The starting design is a nanobody modelled against a phage head-tail adaptor from an uncultured Clostridium species. It sits with its CDR2 running alongside the target's backbone and its CDR3 reaching toward a helix.

Target sequence: MFLDKVLYFLTEYTEQNRIGNNIKKYSKRKVFCSEKSVGQNQFYQAQMIGLEPAYVLVIRPFEYKNERLVEYNGIMFKILKVFKKSSTELEITLEAVKIGE

Starting nanobody: DVQLVESGGGLVQPGGSLRLSCAASGRTSSTSLMGWFRQAPGKEREFVVAITRNGYVLDAVSLEGRFTISRDNAKNTVYLQINSLRPEDTAVYYCASGNRSPGFFYNGERAFAYWGQGTLVTVSS

Predicted structure:
Amino acid sequence: MFLDKVLYFLTEYTEQNRIGNNIKKYSKRKVFCSEKSVGQNQFYQAQMIGLEPAYVLVIRPFEYKNERLVEYNGIMFKILKVFKKSSTELEITLEAVKIGE
Amino acid sequence: DVQLVESGGGLVQPGGSLRLSCAASGRTSSTSLMGWFRQAPGKEREFVVAITRNGYVLDAVSLEGRFTISRDNAKNTVYLQINSLRPEDTAVYYCASGNRSPGFFYNGERAFAYWGQGTLVTVSS
């Protein structure tokens, strides 16, 4: 496994600006990962049950702390599922956010 | 082929809000992914947000949730609601569309084959 990519686990918090409006902010925790291709069959199977996977990323299992949000390539994704493939590989499937969720 | 026409740009004050529209006409198979980019003077064009026909959203984290996309499939139109405007949001905003392919949700311009002419948003300091 070659960890040549970066993801950030995100934790949401709210901050007031100078004029009193609440704005969402995210704290970020950097983690090295590798990117797996999402196969055509895997993609269509997920769509059949209403899911829209975007990426599968692989990290070391100890890096995962039950986060729900990831930034990858500047884009926010939800974690659709995690799968421990081995003692050294944890697969994290990312999904785009669905409007109304 | 698809034509994209943006509207709704203008001059706004910091802290204000603005709603941009993009109406698509032509081949609907080329609008399965629609989104917004922006380009400030002297800067490279950057991804803002995109939405699929079935409602999945790709948000740029750096924009802190201030940019909300919505889509009206019956009108083949997407909207960009921009809240809490800042002077650094001053840019030309471009609507773009493309086909969705398996595993192809990127902030990259390669997903978008068709581009509008852009609408200018100016946020005065």

Residues are numbered sequentially along each chain, not by an antibody scheme. Binder G55, V57, D59 and V61 form backbone hydrogen bonds with target I99, V97, M76 and G74, respectively. Binder Y56 lies against target E52, E95, A96 and K98, while binder L58 covers the hydrophobic target residues I75 and F77. In CDR3, R100 makes a salt bridge with target E52, and P102 rests on the target helix at F43 and Y44. All structures and outcomes here are computed predictions, not measurements.

The first candidate makes the binder substitutions Y56→R and V57→D, and it ranks far worse than its parent, the starting design. In the parent, Y56 hydrogen-bonds to the backbone of target G50, and V57 leans on target I99. The candidate cannot be placed reliably, so its contacts are unknown, though a charged aspartate is plausibly a poor neighbour for isoleucine.

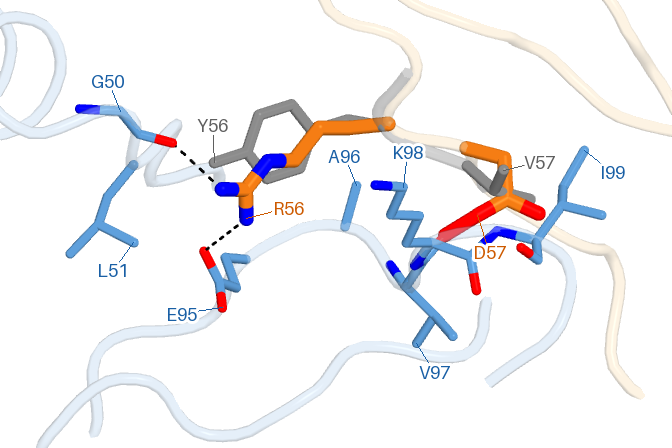
Y56→R and V57→D, with old side chains in gray, new ones in orange and target residues, including G50, E95, V97 and I99, in blue. Only one of the repeated predictions is pictured each time, with dashes for its possible hydrogen bonds; only those that persist from model to model count as bonds in the text.

Combining L58→N with Y106→M is predicted to impair binding. The parent's L58 contacts target I75 and F77, whereas its Y106 only grazes target Y55. No dependable pose emerges, but polar asparagine may suit the hydrophobic patch less well than leucine.

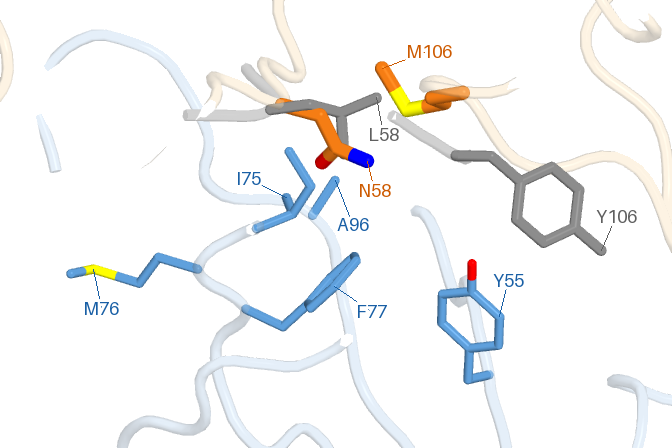
L58→N and Y106→M with target Y55, I75 and F77.

With Y56→F and V57→P, computed binding drops sharply. Phenylalanine lacks the hydroxyl that can bond to target G50, and proline has no backbone NH to offer in the pairing with target V97. Either could matter, but the new binding geometry is too uncertain to tell.

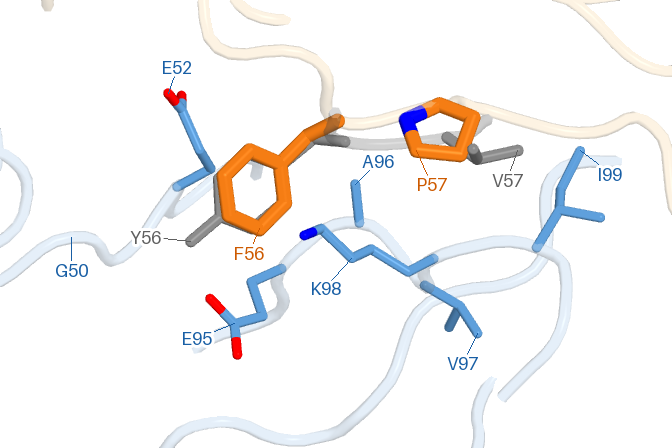
Y56→F and V57→P beside target G50, E52, V97 and I99.

G55→W and Y106→V leave predicted affinity about the same, so the parent stays. The tryptophan keeps the backbone bond to target I99 without adding packing, and the valine, like the tyrosine, only brushes target Y55. Elsewhere, binder P102 parts from target Y44, and binder N107 from target N73 and I75, suggesting that these contacts are dispensable.

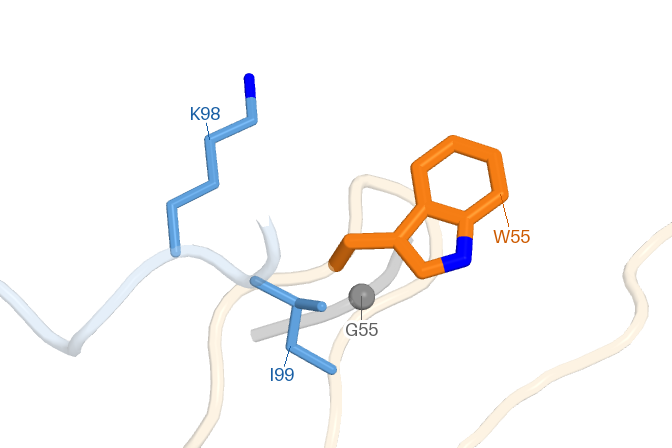
G55→W next to target K98 and I99.

When L58→R is paired with F105→V, the modelled interaction gets much weaker. Arginine brings a charge to the position facing target I75 and F77, and valine removes the ring that lay on target E52 and A54. Lost hydrophobic packing is a reasonable guess, although there is no trustworthy pose to confirm it.

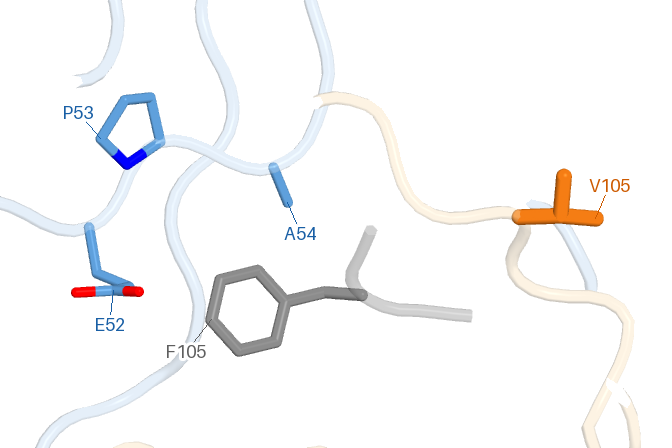
F105→V near target E52, P53 and A54, with the candidate laid onto the parent's pose.

A candidate carrying D59→I and A111→G ranks far better and becomes the new parent. Isoleucine keeps the aspartate's backbone bond to target M76, and binder position 111 has no stable contact before or after. The gains appear at the binder's framework residue E64, which now forms a salt bridge with target K24, hydrogen-bonds to target Y26 and packs against target M76. Isoleucine favors an extended backbone and may settle this stretch, but the effects of the two substitutions cannot be separated.

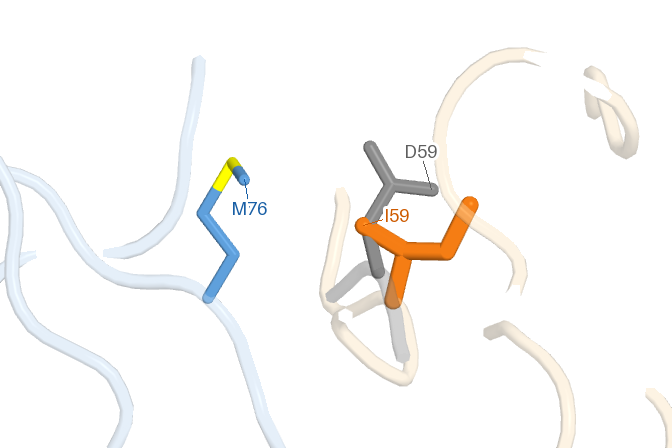
D59→I beside target M76.

On this parent, N54→S and G55→L make little difference to computed binding and are not kept. Where N54 skimmed target E52 and K98, the serine bonds to K98 through its backbone. The leucine retains the backbone bond to target I99 and adds packing against it. Extra contacts do not always improve a design's ranking.

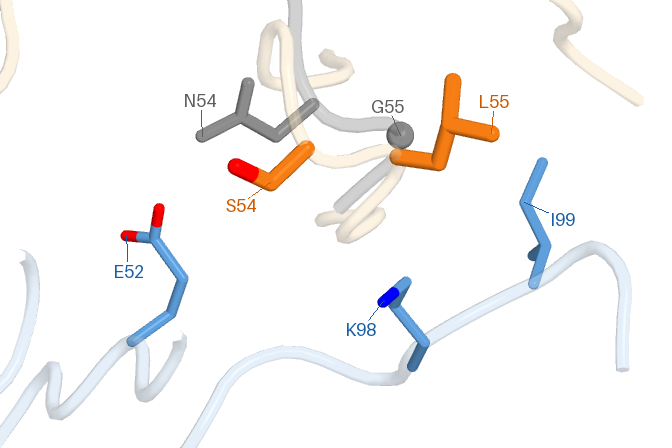
N54→S and G55→L with target E52, K98 and I99.

I59→D together with A113→D makes predicted affinity fall steeply. The backbone bond to target M76 survives, and binder position 113 has no lasting contact in either form. However, binder E64 loses its bonds to target K24 and Y26, and binder V61 leaves target L10. Since G111 is still present, this points toward I59 as the source of the earlier gain, though D113 may carry its own cost.

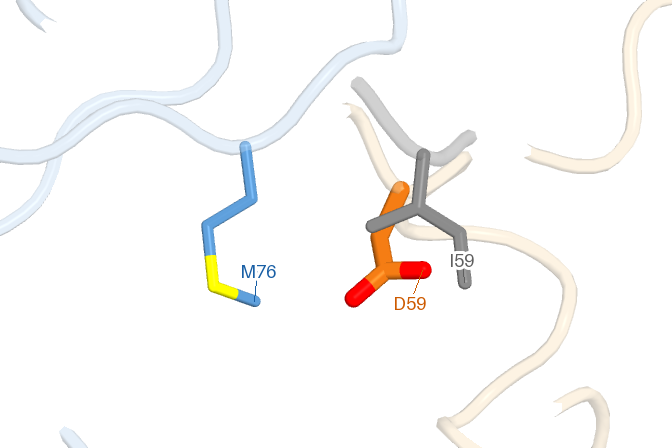
I59→D beside target M76.

Y56→K with I59→V is predicted to impair binding severely. The lysine forms a salt bridge with target E95 and still touches target K98, but gives up the tyrosine's broader packing and its bond to target G50. The valine preserves the backbone bond to target M76. Binder N54 gains a hydrogen bond to target E52, while binder G55 loses its pairing with target I99. The new polar contacts apparently cannot make up for a less well seated CDR2.

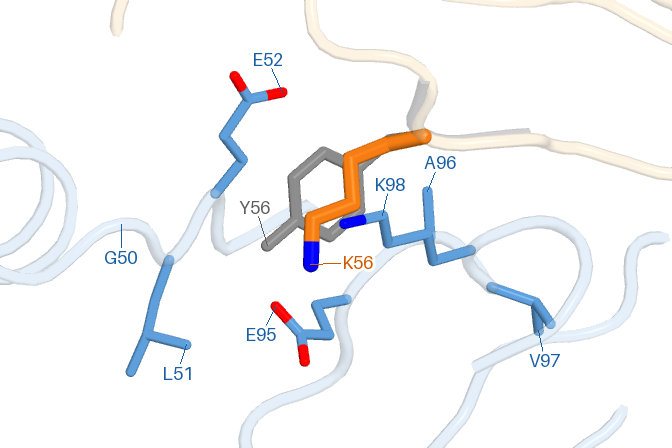
Y56→K among target G50, E52, E95 and K98.

Introducing I59→F and F105→Y greatly weakens the modelled interaction. Locally, both add packing: the phenylalanine against target M76 and V97, and the tyrosine against target Y55, previously only grazed from that position. Yet binder E64 again loses target K24 and Y26, and binder V61 loses target L10. A bulky ring at 59 may shift the neighbouring framework.

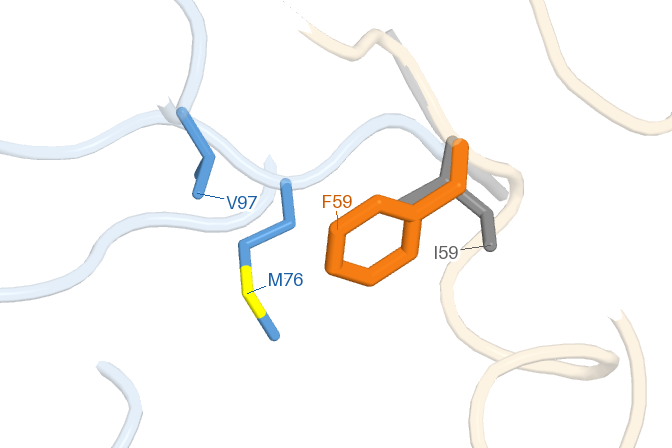
I59→F with target M76 and V97.

The candidate with Y56→A and Y106→I ranks about level with the parent, which is retained. Of the extensive contacts made by Y56, alanine keeps only the packing against target K98. The isoleucine stays on target I75 and exchanges packing on target Y55 for a backbone hydrogen bond to it. Either Y56 matters less than its contacts suggest, or the change at 106 compensates.

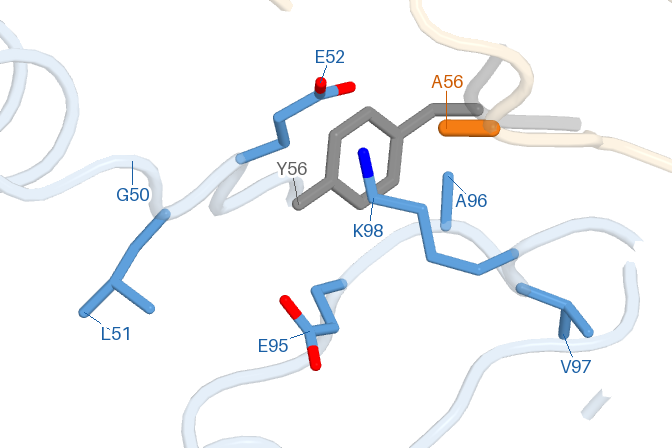
Y56→A among target G50, E52, E95, A96 and K98.

After L58→I and G103→Y, computed binding goes down. Leucine reached target I75, F77 and A96, but isoleucine reaches only I75. The tyrosine packs against and hydrogen-bonds to target Q40, where glycine had no steady partner, and binder F105 gains contact with target A54. The decline despite these additions suggests that shape at 58 matters as well as hydrophobicity.

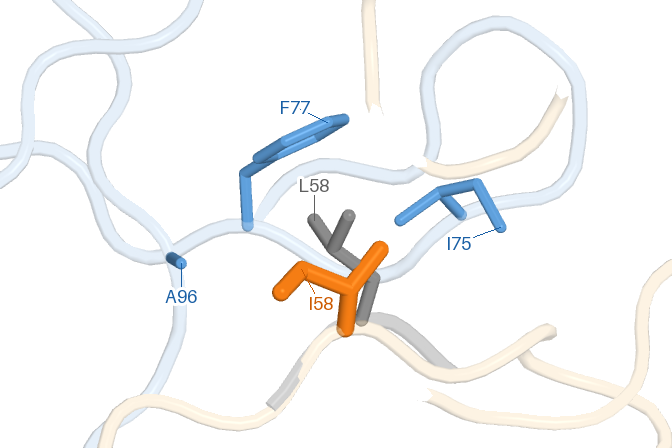
L58→I facing target I75, F77 and A96.

R100→K and S101→G leave the modelled interaction essentially unchanged, and neither is carried forward. Lysine maintains the salt bridge with target E52 and also packs against it, so either positive side chain seems adequate. Binder position 101 remains in glancing contact with target F43. Meanwhile, binder F105 picks up target A54, and binder Y56 drops a hydrogen bond to target E95.

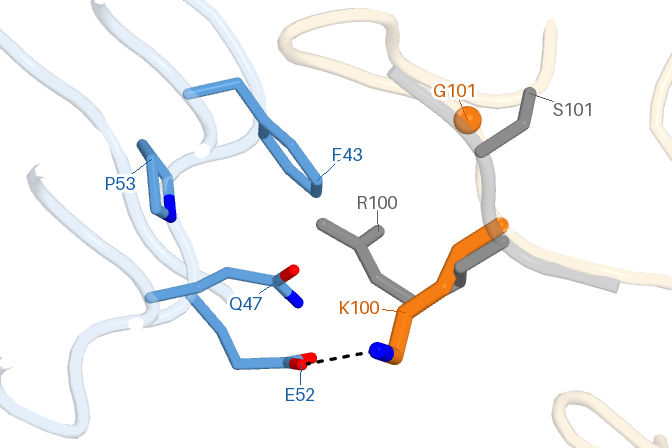
R100→K and S101→G near target F43, Q47, E52 and P53.

Pairing I59→D with P102→R gives a candidate that ranks far worse. The proline lay against target Q40, F43 and Y44, whereas the arginine finds no stable contact. The aspartate holds the backbone bond to target M76, but binder E64 loses target K24, Y26 and M76, echoing the previous return to aspartate. Both substitutions may contribute.

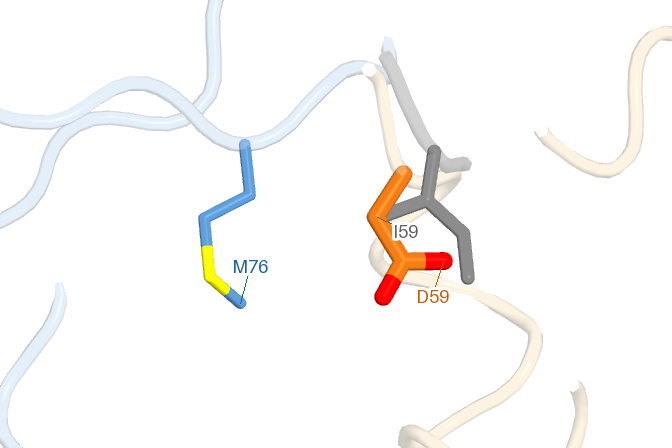
I59→D and target M76.

With V57→A and G103→L, predicted affinity rises, and this candidate becomes the parent. Alanine preserves the valine's backbone bond to target V97 and its packing on target I99. Leucine, replacing a glycine without steady contacts, only lightly touches target F43 and A54. Binder V61 loses target L10, and binder E64 loses its bond to target Y26, so the contacts do not explain the improvement.

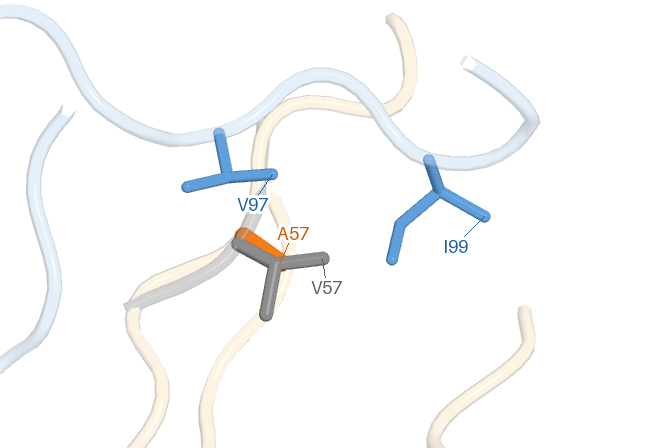
V57→A beside target V97 and I99.

I59→L and F104→L lower computed binding relative to this parent. L104 packs against target A54, which the phenylalanine only brushed, and L59 keeps the backbone bond to target M76. Binder E64, however, loses its salt bridge with target K24, suggesting that even an isomer of isoleucine at 59 can disturb the adjoining framework.

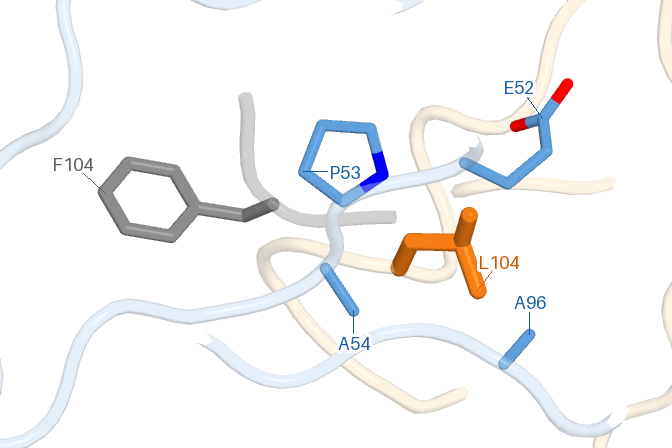
F104→L near target E52, P53, A54 and A96, with the parent laid onto the candidate's pose.

The best design overall therefore carries V57→A, D59→I, G103→L and A111→G. It ranks far better than the starting design, and its interface is predicted with moderate confidence.

Final nanobody: DVQLVESGGGLVQPGGSLRLSCAASGRTSSTSLMGWFRQAPGKEREFVVAITRNGYALIAVSLEGRFTISRDNAKNTVYLQINSLRPEDTAVYYCASGNRSPLFFYNGERGFAYWGQGTLVTVSS

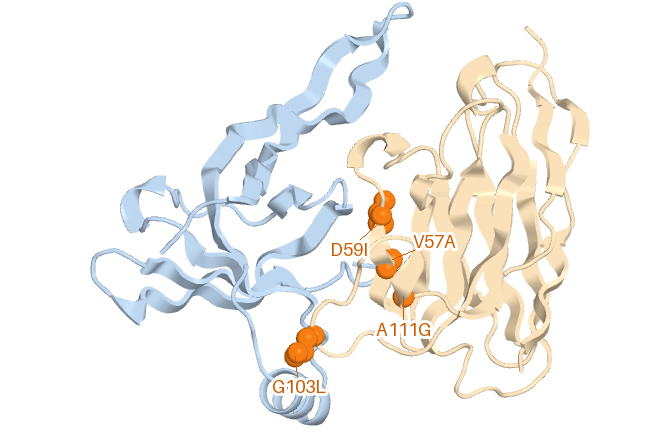
The whole final complex, with the target in pale blue, the binder in pale orange and side chains that differ from the start as orange spheres.

Against this target, the predictions favor a binder whose positions 55, 57, 59 and 61 pair backbone to backbone with target I99, V97, M76 and G74. Side-chain preferences are inferences, because every substitution comes with a partner. Binder position 55 tolerates bulk, while 57 suits a small nonpolar residue such as alanine and fares badly in candidates with aspartate or proline. Leucine is favored at 58, covering target I75, F77 and A96; candidates with asparagine, arginine or isoleucine there all rank worse. Isoleucine is favored at 59, where it accompanies the salt bridge from binder E64 to target K24, ahead of aspartate, valine, phenylalanine and leucine.

The predictions also support keeping tyrosine at binder position 56, although alanine is tolerated alongside I106, and candidates with a positive charge there rank poorly. In CDR3, they favor arginine or lysine at 100 facing target E52 and proline at 102 against the target helix, with leucine acceptable at 103. Above all, they argue against gaining local contacts at the expense of the CDR2 backbone pairing, the hydrophobic patch or the framework salt bridge.